Client: My target is a DUF2461 domain-containing protein: MENFELTAAEAAIAGSPDIILLKNRVMEKVVGLLGEVHRGLEAADSHVRFPFREEWLKPSAKISRGEQYRQLPWVMLDFPRYFSGKEAFAFRTMFWWGHYFICTLHLGGSVKAAFRDALVGSHEALAGNGFQVYLGDDPWEHDFEGGNYKPIGSISLADWSVVTDRYDFLKIAKPFTLSQWGEVKNEVVAAYATLLVLLNSKAG

My starting design is a 68-residue minibinder: MIYTTEEKFYRAIFQFVANDFDDLEEMREFFLENGFDAEIGSGYVEFWSPESDEGYEVDEDDNFYYVR

What does the site look like?

Consultant: The binder's first helix lies against the target's Tyr69, Trp74, Met76, Phe83 and Trp140, bordered by salt bridges to target Lys62, Arg70, Arg81 and Asp138. The binder's fourth strand pairs with the target backbone at Arg65 and Glu67. All structures and binding changes here are computed predictions, not measurements.

Client: Does p.Phe14Ala/p.Asp62Pro render the binder less effective at binding the target?

Consultant: Yes, it is predicted to be less effective. Binder Phe14 nestles among target Tyr69, Trp74, Met76 and His142, whereas alanine keeps only the backbone hydrogen bond to target Arg92. Proline gives up the salt bridge to target Lys62. Either loss could be responsible.

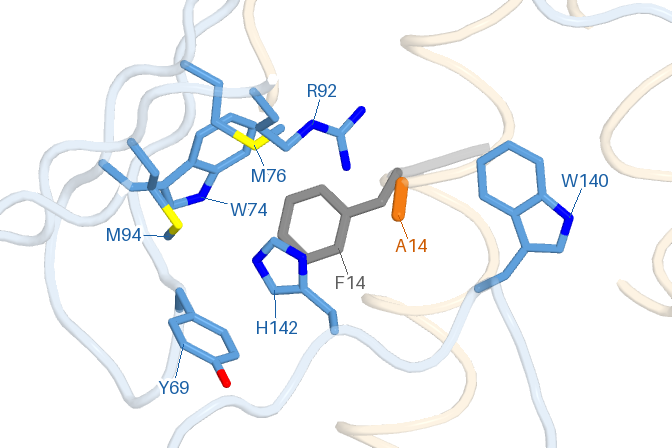
Binder edit p.Phe14Ala, with the old side chain gray, the new one orange, and target residues including Tyr69, Trp74 and Met76 blue. Throughout, dashed lines are the polar contacts of just the one model drawn; the text follows the consensus of the predictions, so the two can differ.

Client: Is binding lost with p.Tyr10Lys?

Consultant: Yes, predicted binding declines. The tyrosine hydrogen-bonds to target Trp74 and the backbone of Glu67 and Tyr69; lysine merely rests against Tyr69. Binder Asp62 also loses its backbone pairing with target Arg65. A positive charge may be unwelcome so near target Arg70.

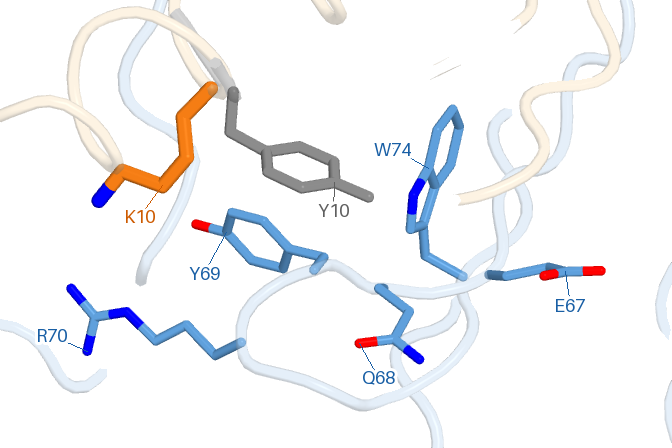
Binder edit p.Tyr10Lys beside target Glu67, Tyr69, Arg70 and Trp74.

Client: Can p.Arg11Ser/p.Ala18Tyr be regarded as beneficial for engaging the target?

Consultant: No, it is predicted to be inconsequential. The tyrosine adds contacts with target Asp78, Ala90 and Arg92, while serine replaces the salt bridge to target Asp138 with a hydrogen bond. Gains and losses may cancel, and the parent sequence stays.

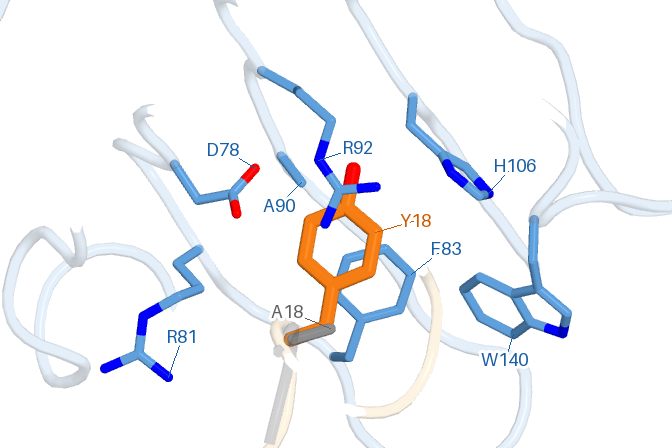
Binder edit p.Ala18Tyr among target Asp78, Phe83, Arg92 and Trp140.

Client: Tell me whether p.Glu6Asp/p.Phe16Ile/p.Asn63Gln raises, lowers or preserves binding.

Consultant: It lowers predicted binding sharply. Binder Glu6 holds target Arg70 through a salt bridge and a hydrogen bond to its backbone, and the shorter aspartate apparently cannot reach. Binder position 63 loosens against target Arg65, while position 16 only grazes target Lys62 either way. The blame cannot be assigned to one edit.

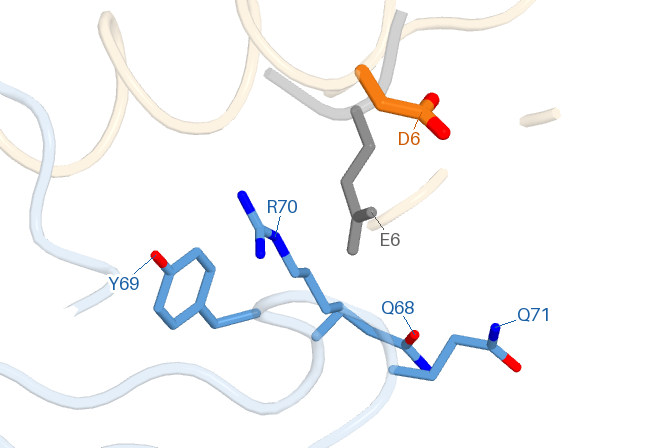
Binder edit p.Glu6Asp near target Gln68, Tyr69 and Arg70.

Client: Does p.Phe14Tyr/p.Val17Tyr/p.Asp61Phe make this binder stickier?

Consultant: No, it is modelled as far less sticky. The mutant cannot be placed reliably, so its contacts are unknown. In the parent sequence, Phe14 is already enclosed by target side chains and Val17 sits against target Ser64, so larger residues might crowd the interface. Binder Asp61 only brushes target Ile63.

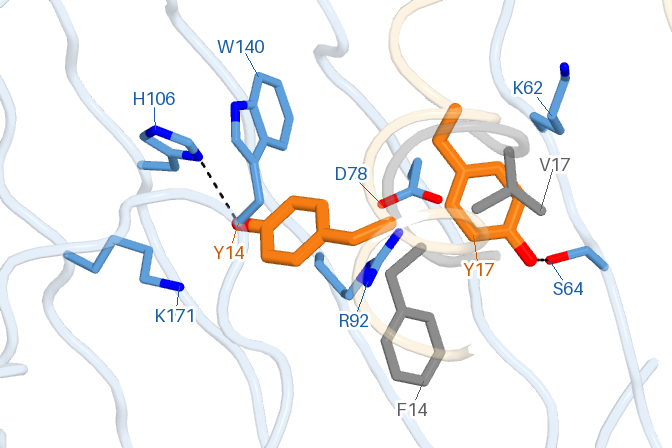
Binder edits p.Phe14Tyr/p.Val17Tyr with target Lys62, Ser64, Arg92 and Trp140.

Client: Would the p.Tyr10Asn/p.Val17Ala mutant bind less well than the parent sequence?

Consultant: No, it is expected to bind about as well, and is not carried forward. Asparagine still touches target Tyr69 but loses the tyrosine's hydrogen bonds. Alanine releases target Ser64, which now hydrogen-bonds to binder Asp62. Either the tyrosine is dispensable or the second edit compensates.

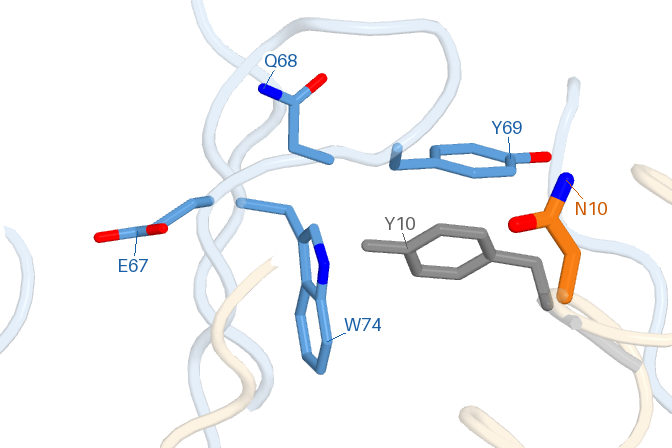
Binder edit p.Tyr10Asn beside target Glu67, Gln68, Tyr69 and Trp74.

Client: Does p.Asp20Pro/p.Tyr56Arg/p.Phe64His leave the binder less effective?

Consultant: Yes, much less effective in the prediction, with no trustworthy arrangement of the complex. The edits remove an acid that bridges target Lys62 and Arg81, a tyrosine that holds target Gln68, and a phenyl ring against target Trp74. Any of these could matter.

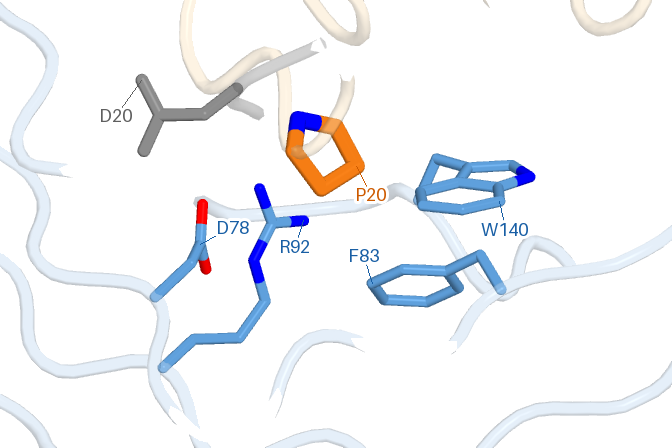
Binder edit p.Asp20Pro, with the old binder laid onto the new pose, near target Asp78, Phe83, Arg92 and Trp140.

Client: Is binding lost with p.Tyr10Trp/p.Asp62Asn/p.Phe64Ala?

Consultant: No, predicted binding is preserved, though the parent sequence stays. Tryptophan still lies against target Gln68, Tyr69 and Trp74, while asparagine only touches target Lys62. Alanine loses the contact with Trp74 but keeps its backbone bonds to target Arg65 and Glu67, which suggests that this pairing needs no ring.

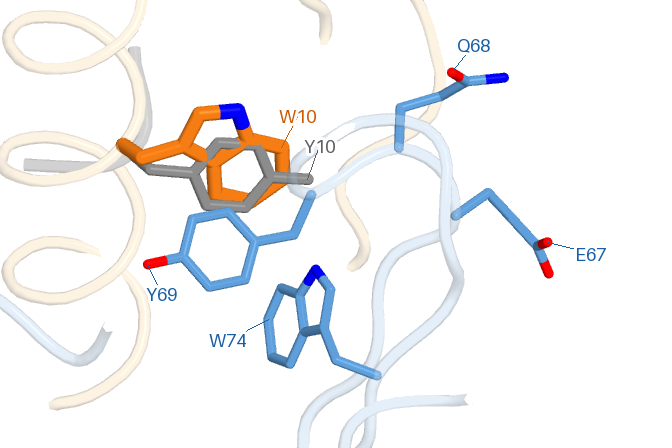
Binder edit p.Tyr10Trp beside target Gln68, Tyr69 and Trp74.

Client: Can p.Phe14Leu/p.Asp20Ala be considered beneficial?

Consultant: No, it is predicted to be strongly detrimental. Leucine touches target Trp140 and His142 but misses Tyr69, Trp74 and Met76, which the broad phenyl ring reaches. Alanine cannot form the salt bridges to target Lys62 and Arg81. Packing and charge pairing suffer together, so their costs cannot be separated.

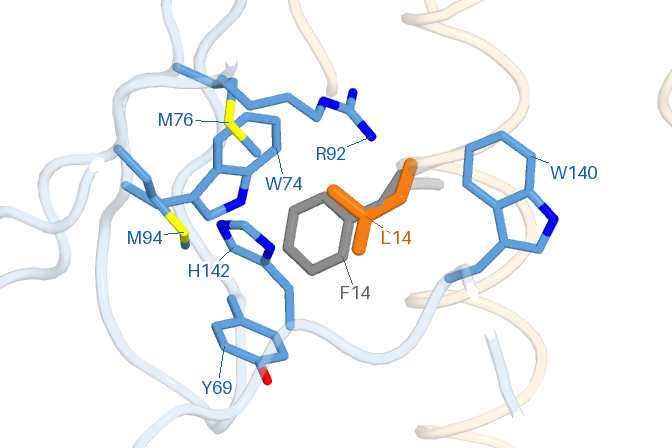
Binder edit p.Phe14Leu among target Tyr69, Trp74, Trp140 and His142.

Client: Does p.Ala18Phe/p.Tyr66Phe raise, lower or preserve binding?

Consultant: It preserves computed binding, and is not adopted. Binder Phe18 adds contacts with target Asp78 and Arg92, and binder Phe66 still leans on target Gln68 without the hydroxyl. As with tyrosine at position 18, extra contact brings no evident reward.

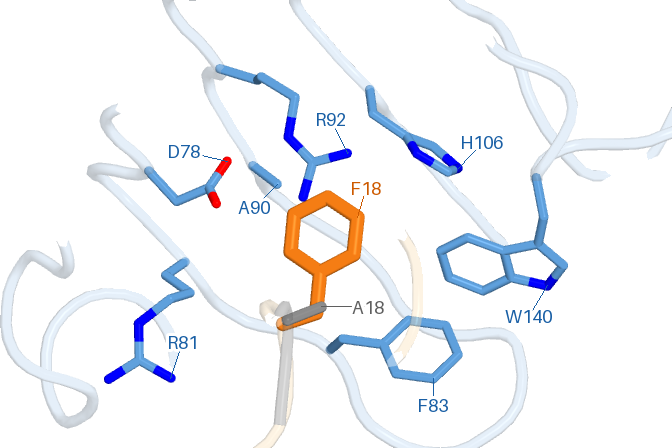
Binder edit p.Ala18Phe among target Asp78, Phe83, Arg92 and Trp140.

Client: Does p.Gln15Tyr make the binder stickier?

Consultant: No, it is predicted to be less sticky. Both side chains lie against target Trp140, so the local contacts don't explain the decline. Elsewhere, binder Asp20 loses its bridge to target Lys62, and binder Glu7 replaces Glu6 in pairing with target Arg70.

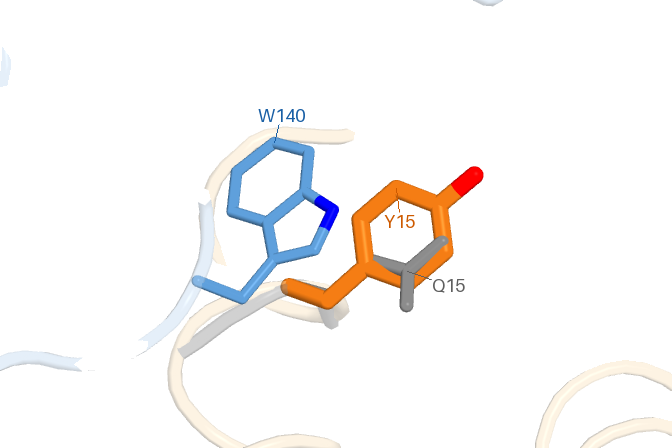
Binder edit p.Gln15Tyr beside target Trp140.

Client: Would the p.Ala18Gly mutant bind less well than the parent sequence?

Consultant: No, it is expected to bind better, and it becomes the parent sequence. Glycine keeps the backbone hydrogen bond to target Arg81 but gives up contact with target Phe83 and Trp140. Binder Phe14 now reaches target Met94 and Trp140, although binder Asp20 lets go of target Lys62. Removing the methyl group may let the helix settle closer.

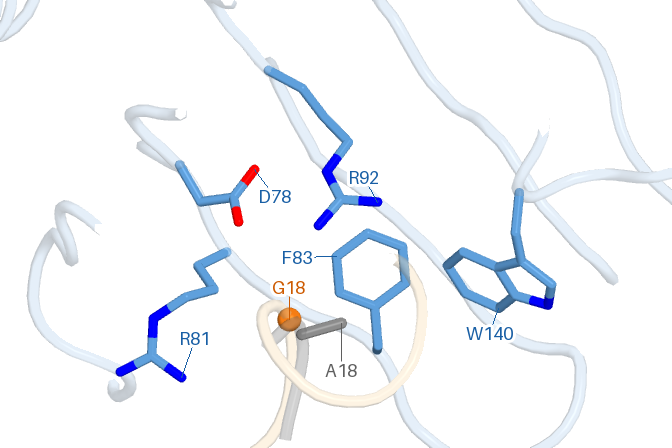
Binder edit p.Ala18Gly near target Arg81, Phe83 and Trp140.

Client: Does p.Val17Ala/p.Asp62Asn render that binder less effective?

Consultant: No, it is modelled as more effective, and both edits join the parent sequence. Alanine withdraws from target Ser64 and loses its backbone bond to target Lys62. Asparagine trades the salt bridge with Lys62 for a hydrogen bond to Ser64, and binder Asp20 regains Lys62. Both mutants with Ala17 show that Ser64 bond, so the smaller residue may make room for it, but neither edit is tested alone.

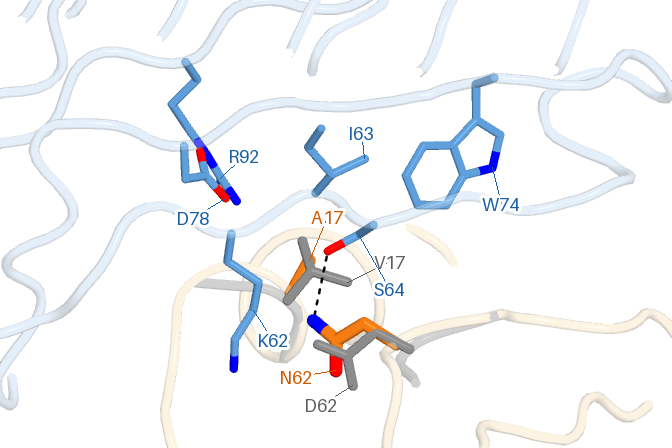
Binder edits p.Val17Ala/p.Asp62Asn around target Lys62, Ile63 and Ser64.

Client: Is binding lost with p.Tyr10Asp/p.Asn19Leu/p.Gly55Ala?

Consultant: No, predicted binding improves, and all three edits are carried forward. Aspartate gives up contacts with target Gln68 and Trp74 but stays against Tyr69 and forms a salt bridge to Arg70. That fits the charge preference suggested by the lysine mutant. Still, the other edits may contribute, even though leucine simply keeps the backbone bond to target Lys62 and binder position 55 makes no lasting contact.

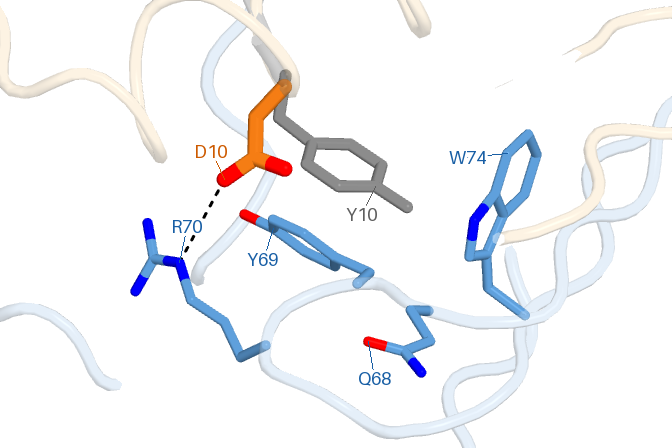
Binder edit p.Tyr10Asp beside target Gln68, Tyr69, Arg70 and Trp74.

Client: Can p.Asp10Glu/p.Asn62Leu/p.Asn63Ala be regarded as beneficial?

Consultant: No, it is predicted to be highly detrimental. Glutamate keeps the bridge to target Arg70, and binder position 63 remains marginal. Leucine loses the hydrogen bond to target Ser64 and the backbone pairing with Arg65, while binder Tyr66 loses its backbone bond to target Glu67. A loosened strand is plausible but unproven, since the mutant containing Trp10 tolerates similar losses at position 62.

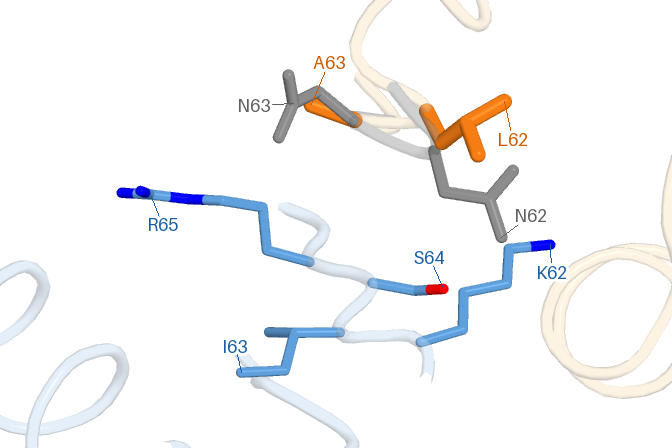
Binder edits p.Asn62Leu/p.Asn63Ala along target Lys62, Ile63, Ser64 and Arg65.

Client: Tell me whether p.Met1Lys raises, lowers or preserves binding.

Consultant: It preserves predicted binding, so the parent sequence stays. Either residue only skims target Asp137, and the added charge forms no salt bridge.

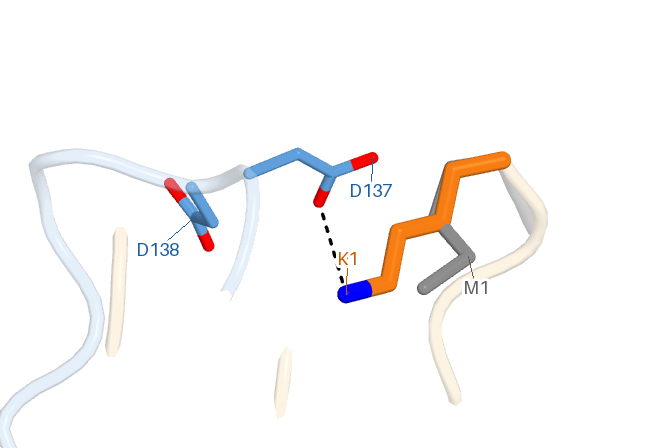
Binder edit p.Met1Lys near target Asp137 and Asp138.

Client: Which design comes out best overall?

Consultant: The one carrying p.Tyr10Asp/p.Val17Ala/p.Ala18Gly/p.Asn19Leu/p.Gly55Ala/p.Asp62Asn: MIYTTEEKFDRAIFQFAGLDFDDLEEMREFFLENGFDAEIGSGYVEFWSPESDEAYEVDEDNNFYYVR

It is predicted to bind far better than the starting design, with a confidently modelled interface.

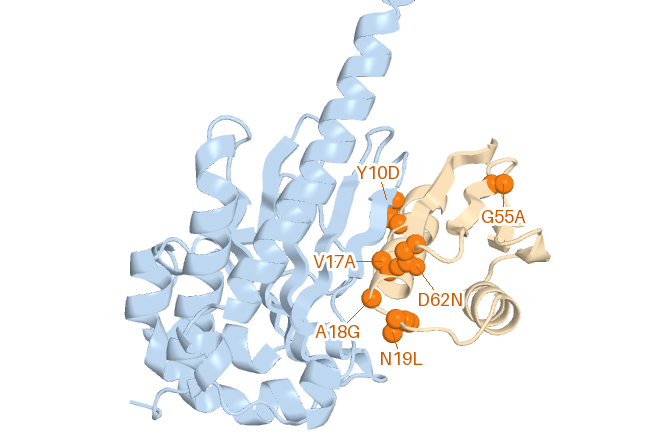
The final complex, with the target pale blue, the binder pale orange, and side chains that differ from the start as orange spheres.

Client: What does this target want from a binder?

Consultant: The predictions favor a helix with Phe14 seated among target Tyr69, Trp74, Met76, Met94 and His142, flanked by binder Ile13 on target Trp74 and binder Gln15 on target Trp140. They favor glycine at binder position 18, where aromatic rings bring no evident gain, and alanine at 17 together with asparagine at 62, which hydrogen-bonds to target Ser64.

Around that core, the favored design matches charges: binder Asp10 meets target Arg70, binder Asp20 meets target Lys62 and Arg81, and binder Arg11 meets target Asp138. Binder positions 62, 64 and 66 add backbone bonds to target Arg65 and Glu67.

The clearest things to avoid in the binder are lysine at 10 and tyrosine at 15, each predicted to weaken binding by itself. Replacing Phe14 or Asp20, shortening Glu6, or putting proline or leucine at 62 also looks unfavorable, though that evidence comes only from combined edits.